# Side-chain edits in a nanobody against an archaeal Toprim domain

The site on this archaeal Toprim domain-containing protein poses a mixed chemical problem. Acidic and basic side chains lie among nonpolar ones, spread over helices, strands and loops, so a binder has to cover greasy surface while accommodating charges of both signs. All structures and effects on binding described here were computed, and none was measured.

Target sequence: MGHSNRSFPSNDRELLEAIDGWIEDVNMLDEGTVILVEGMKDTTALRTLGVVHPIVEVNKGRNMFDLVSDLRSEGCVNLVILTDWDRTGGIIASRIRKACSRLGVDYDLDRRRELSFLVGKWISCVESLPVFISHLDR

Starting nanobody: QVQLQESGGGLVQPGGSLRLSCAASGSTVSSSTVGWYRQAPGKQREPVAISDPGIPATYAEPVKGRFTISRDNAQNKVYLQMNSLKPEDTAVYYCWLFNEETLKASWGQGTQVTVSS

Backbone model:
Amino acid sequence: MGHSNRSFPSNDRELLEAIDGWIEDVNMLDEGTVILVEGMKDTTALRTLGVVHPIVEVNKGRNMFDLVSDLRSEGCVNLVILTDWDRTGGIIASRIRKACSRLGVDYDLDRRRELSFLVGKWISCVESLPVFISHLDR
Amino acid sequence: QVQLQESGGGLVQPGGSLRLSCAASGSTVSSSTVGWYRQAPGKQREPVAISDPGIPATYAEPVKGRFTISRDNAQNKVYLQMNSLKPEDTAVYYCWLFNEETLKASWGQGTQVTVSS
Repeated sequence: MGHSNRSFPSNDRELLEAIDGWIEDVNMLDEGTVILVEGMKDTTALRTLGVVHPIVEVNKGRNMFDLVSDLRSEGCVNLVILTDWDRTGGIIASRIRKACSRLGVDYDLDRRRELSFLVGKWISCVESLPVFISHLDR
Repeated sequence: QVQLQESGGGLVQPGGSLRLSCAASGSTVSSSTVGWYRQAPGKQREPVAISDPGIPATYAEPVKGRFTISRDNAQNKVYLQMNSLKPEDTAVYYCWLFNEETLKASWGQGTQVTVSS
């Protein structure tokens, strides 16, 4: 039935371990990493989970090209895109990715894809992750 | 131009405490994301603590419960209180400031912390 080194977590404990692994993987990214989220509640959620990279909120009125251009000029070497994994968040992610491509800035959509794979059945944003985790841990 | 100057490092025995200080100029601590990184010999620089305006601070797992980041907005300073120090905490500690308006990150020159018997 199920097999593979890449199997989906089969119970709450394995899911919690996978989420903890995800957090650890994010924190192990190189120091030139900046995380992009939609708003302050996403920042608060990531900090609650122990994420220590700089976080920039895209909902502060900046267009995506200018945002990425400024980050590049200030030494950002990798942009982790963690917008909501719903339709609107996907549109924002695509705009950021296109700006990165035009400006030659590396980006990371893998962390978002991995997280949405783990929890997308129940939640659509990082903002909800701490509460979701607390319900699993009970 | 943002400048960050660390102080307060030194030699301390295991179990001891130190308070690092970071004086900032050219940018306002109260409205910035601030943090501390460290670099042990032969290792890459790693984050230790980070504080966003209006959000509880976050700590790397090895220092949780032992280190506390704080701010003095009136003096435009950032602190790292380090308790229960261990030999593996030996490193150069760097103050870091990220200006949320300019998106500019700034680094201090570092202060050495040595934990040894």

Residues are numbered sequentially along each chain rather than by an antibody scheme. Each variant was made from the working design, the highest-ranked sequence up to that point, and compared with it.

## The CDR3 lysine and the CDR2 contacts around target R47

K104H sharply reduced predicted binding. The CDR3 lysine had rested against E74 on a target helix, whereas the histidine variant could not be placed reliably. Histidine is shorter and mostly neutral, which probably made it a poorer partner for a glutamate.

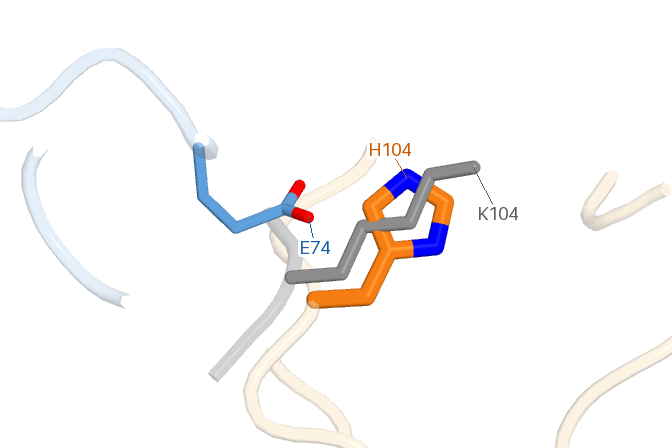
K104H overlaid on the earlier pose near target E74, with the old side chain in gray, the new one in orange and target residues in blue. Each close-up shows one of several predicted models, with close polar atoms joined by dashes; some don't hold up in repeat predictions, and the text doesn't count them.

I50Y scored far below the working design. In CDR2, I50 had packed against target R47 and V52, and with tyrosine the binding mode became uncertain. A large ring with a polar tip may not fit a space suited to a compact, nonpolar side chain.

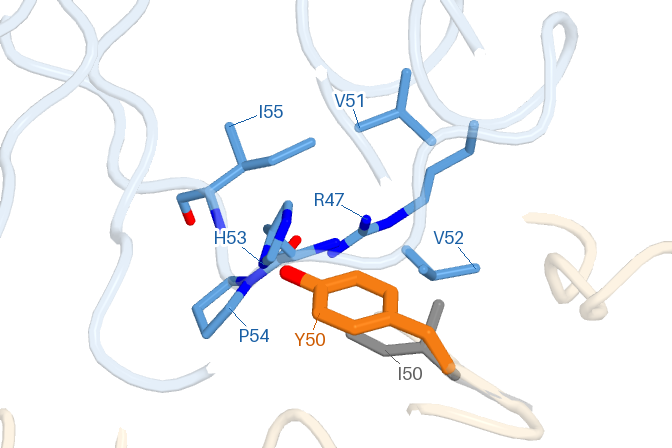
I50Y overlaid on the earlier pose, with target R47, V52 and their neighbors.

D52S brought a large predicted loss. This CDR2 aspartate had lain against target R47 and formed a salt bridge with it. Serine cannot supply that charge pairing, a likely reason why no dependable complex emerged.

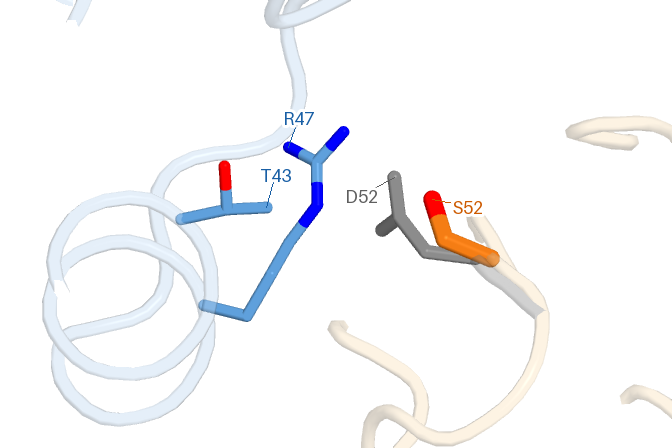
D52S overlaid on the earlier pose beside target T43 and R47.

I50E ranked much lower and left the nanobody's placement unresolved. Although glutamate could in principle pair with target R47, it replaced the isoleucine's nonpolar contact with that residue and with target V52. Together with the tyrosine result, this suggested a need for compact hydrophobic packing.

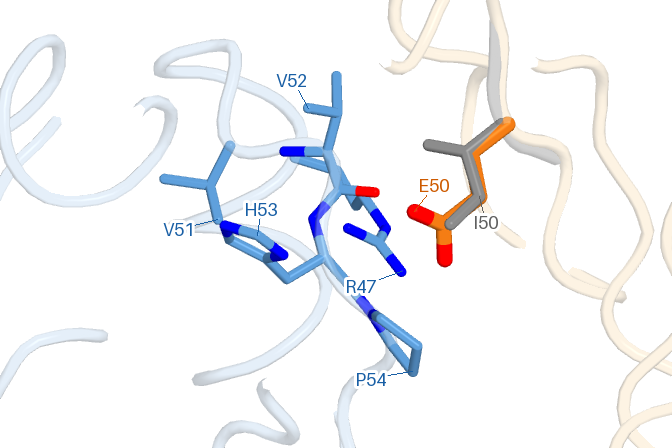
I50E overlaid on the earlier pose near target R47, V52 and P54.

## CDR3 at the target strand

F98L improved predicted binding. The CDR3 phenylalanine had packed against V56 on a target strand, which the smaller leucine only grazed. Elsewhere in CDR3, A105 gained a backbone hydrogen bond to target E74, while E100 lost one to target R62. Removing the ring may have let the loop settle differently, though the contacts alone did not explain the gain. F98L was carried into the working design.

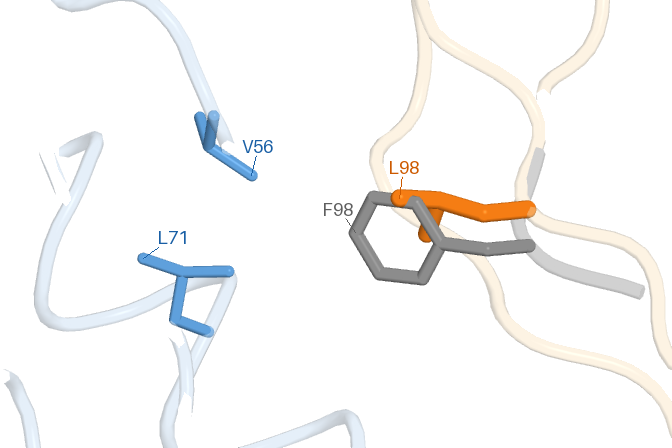
F98L with target V56 and L71.

## The CDR2 loop near the target helix

I55Y was predicted to diminish binding greatly. The nanobody's I55 had nestled against T43, T44 and R47 of a target helix, and the tyrosine variant had no well-defined arrangement. A branched aliphatic group probably fitted the threonine methyls and arginine stem better than a long, rigid ring.

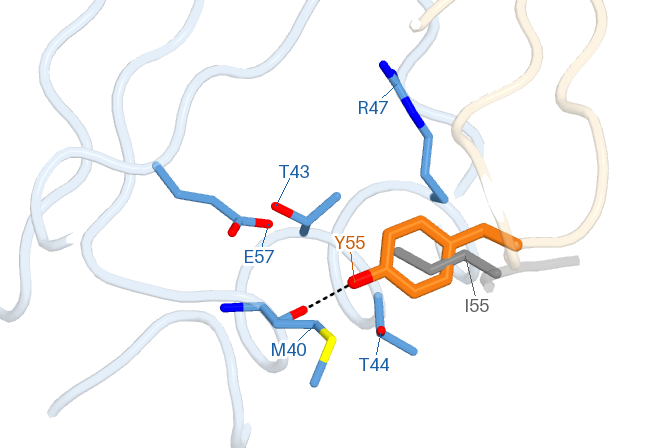
I55Y with target M40, T43, T44, R47 and E57.

With G54R, predicted binding fell steeply. This CDR2 glycine had made no lasting contact with the target, yet arginine left the complex poorly determined. Glycine permits backbone angles that other residues disfavor, so the edit may have distorted the loop or simply added too much bulk.

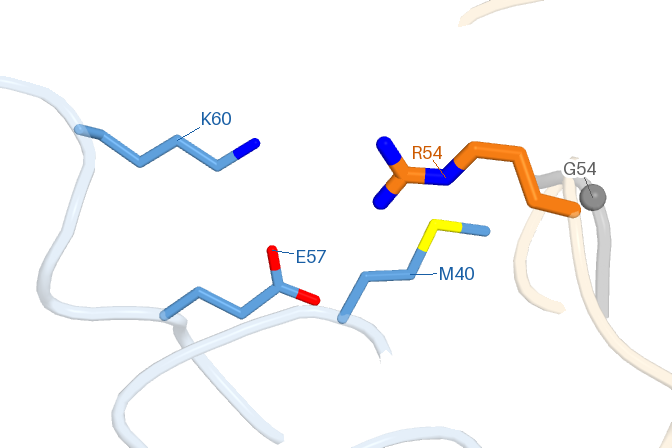
G54R overlaid on the earlier pose near target M40, E57 and K60.

P53W also scored far below the working design. The CDR2 proline likewise lacked a persistent target contact, and the tryptophan variant found no convincing fit. Lost contacts could not account for this, but proline may have held the loop in a shape that presented the nanobody's D52 and I55 to the target.

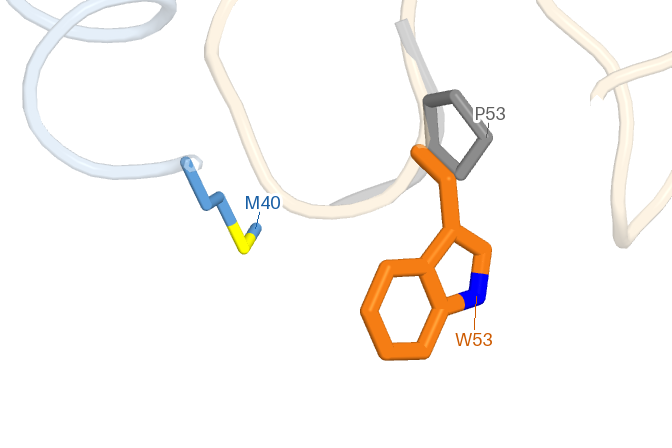
P53W overlaid on the earlier pose near target M40.

## CDR3 along the helix bearing target L71 and E74

L103F ranked much lower. The CDR3 leucine had sat among target V56, R62 and L71, bridging a strand, a loop and a helix. Phenylalanine kept the hydrophobic character but yielded no trustworthy pose, suggesting that size and shape mattered here too.

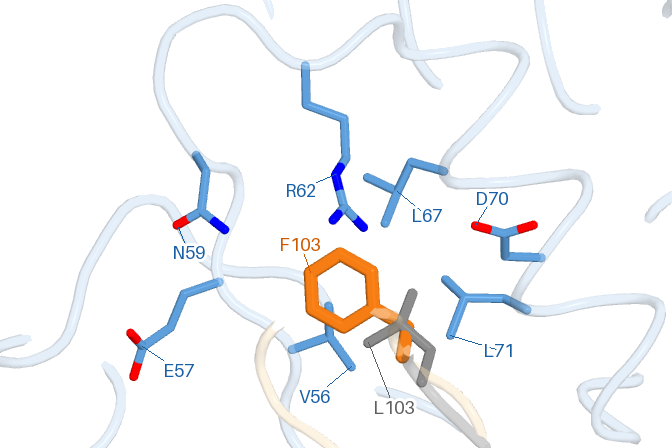
L103F among target residues including V56, R62, L67 and L71.

K104Y caused a large predicted loss, and the lysine's contact with target E74 gave way to an uncertain placement. Like histidine, tyrosine substituted a ring for a flexible, positively charged chain. Either property of lysine could have been the important one.

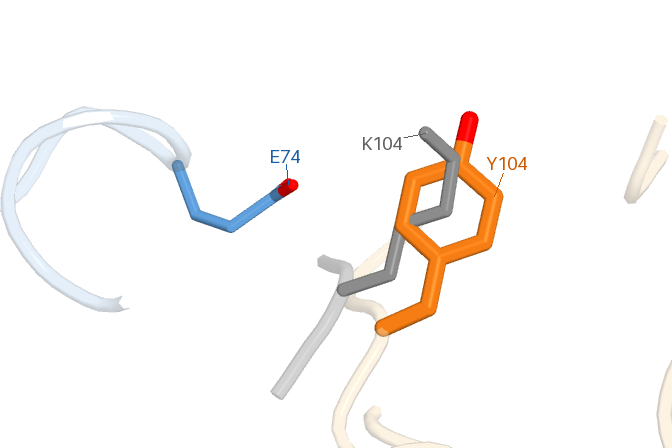
K104Y overlaid on the earlier pose beside target E74.

A105I was predicted to boost binding. The CDR3 alanine had engaged target E74 only through a backbone hydrogen bond. Isoleucine kept that bond and added side-chain packing against the same residue, plausibly along its nonpolar stem. The nanobody's E100 also gained a salt bridge with target K60. A105I joined F98L in the working design.

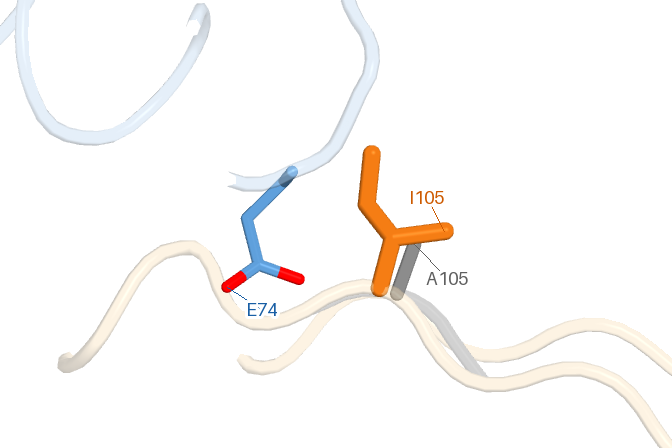
A105I beside target E74.

## CDR2 at the target backbone

T58D strongly reduced predicted binding. The CDR2 threonine had hydrogen-bonded to the backbone of target R47 and touched target G50, but the aspartate variant could not be positioned with confidence. Threonine's hydroxyl can donate a hydrogen bond to a backbone carbonyl, whereas a carboxylate cannot and might be repelled by it.

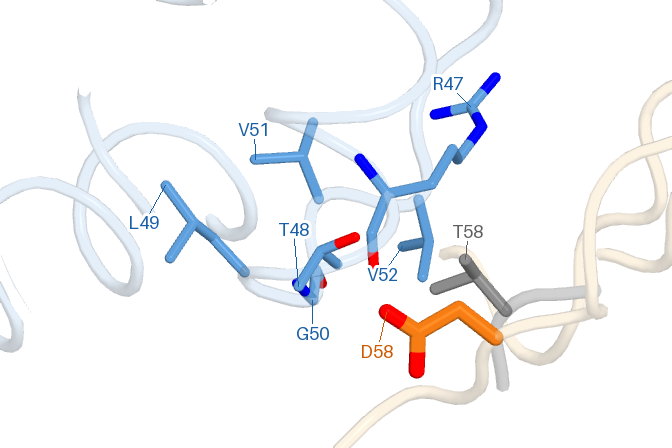
T58D with the target stretch from R47 to V52.

## Central CDR3 and the target arginines

T102S left predicted binding essentially unchanged. Neither threonine nor serine at this CDR3 position touched the target consistently, so the missing methyl group apparently mattered little. The working design kept T102.

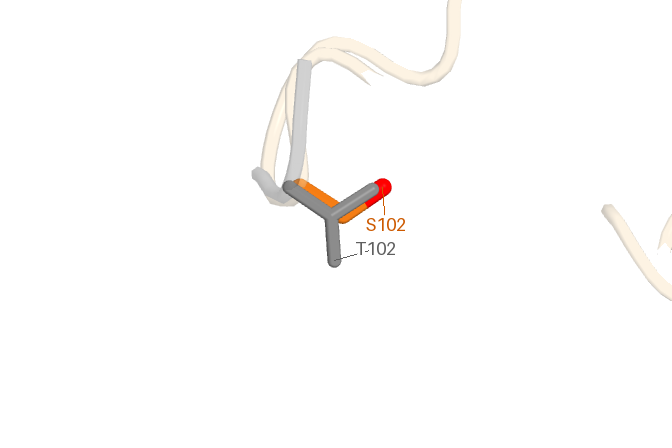
T102S, with no target residue close enough to be drawn.

L103D scored far below the working design. Leucine's packing against target V56, R62 and L71 was replaced by an unresolved binding mode. Despite the nearby arginine, a charge probably sat poorly against the valine and leucine. With the phenylalanine result, this pointed to a medium-sized aliphatic side chain.

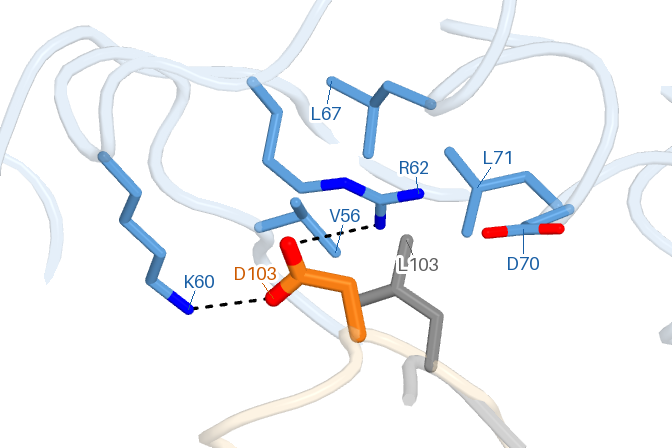
L103D among target residues including V56, R62, D70 and L71.

For D52E, the predicted loss was large. The aspartate had formed a salt bridge with target R47, and glutamate produced no reliable complex despite carrying the same charge. Since serine had also ranked much lower, the position seemed to need both a negative charge and aspartate's shorter reach.

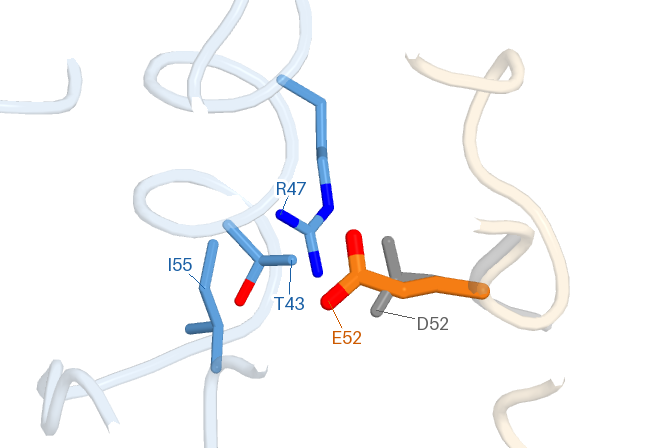
D52E overlaid on the earlier pose near target T43, R47 and I55.

E100L improved predicted binding by a wide margin. The CDR3 glutamate's salt bridge with target K60 disappeared, and L100 instead made a backbone hydrogen bond to target R62. That bond did not require leucine, since E100 had made it in the starting design. Leucine may have favored a better loop conformation or avoided the cost of stripping water from a charge, but the contacts did not explain the size of the gain. E100L was carried forward.

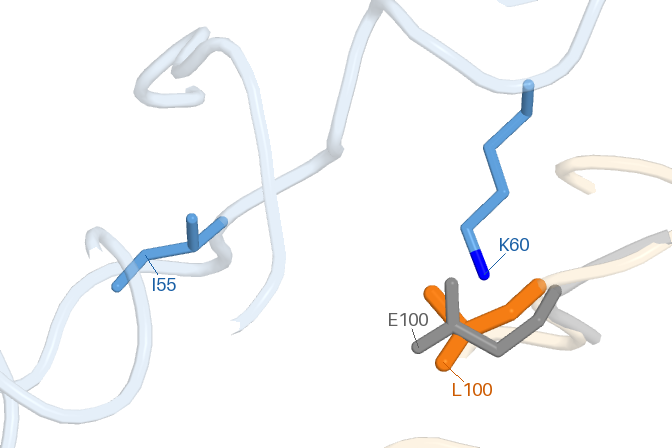
E100L with target I55 and K60.

## The resulting interface

The highest-ranked design was F98L/E100L/A105I, which scored far above the starting nanobody and had a confidently predicted interface.

Final nanobody: QVQLQESGGGLVQPGGSLRLSCAASGSTVSSSTVGWYRQAPGKQREPVAISDPGIPATYAEPVKGRFTISRDNAQNKVYLQMNSLKPEDTAVYYCWLLNLETLKISWGQGTQVTVSS

Some unedited nanobody residues also had new contacts relative to the start. K104 formed a salt bridge with target E74, L103 extended to target L67 and D70, I55 reached target M40, and framework W107 lay against target E31.

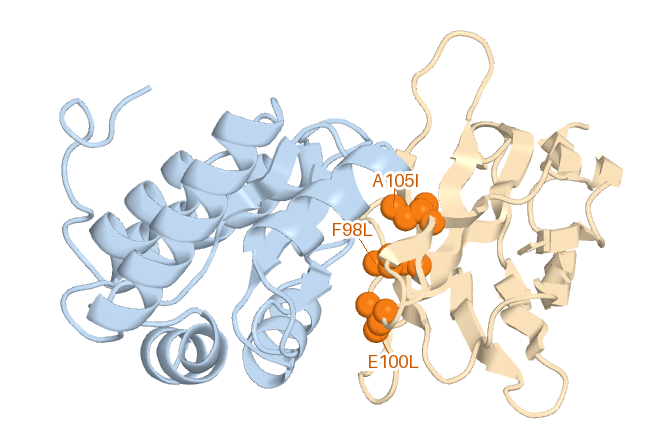
The whole final complex, with the target in pale blue, the nanobody in pale orange and side chains that differ from the start as orange spheres.

## What the predictions favor at this site

Around target R47, the predictions favor a closely fitted CDR2: compact hydrophobic side chains at I50 and I55, a short acid at D52, and a hydrogen-bond donor at T58. The loop's P53 and G54 appear worth keeping despite their lack of steady contacts, at least in preference to large replacements.

In CDR3, they favor leucine at 103 for the patch around target V56 and L71, with a flexible positive charge at 104 and a branched aliphatic residue at 105 against target E74. Leucine is also preferred at 98 and 100, possibly for loop shape, while 102 tolerates serine or threonine. The nanobody's R45 paired with target E31, its P47 packed against target V52 and its W96 against target P54, but these positions were not varied.

The predictions argue against aromatic rings at nanobody positions 50, 55, 103 and 104, and against acids at 50, 58 and 103, even with a target arginine nearby. Overall, they favor moderately sized aliphatic side chains, with charges only where their reach suits the partner.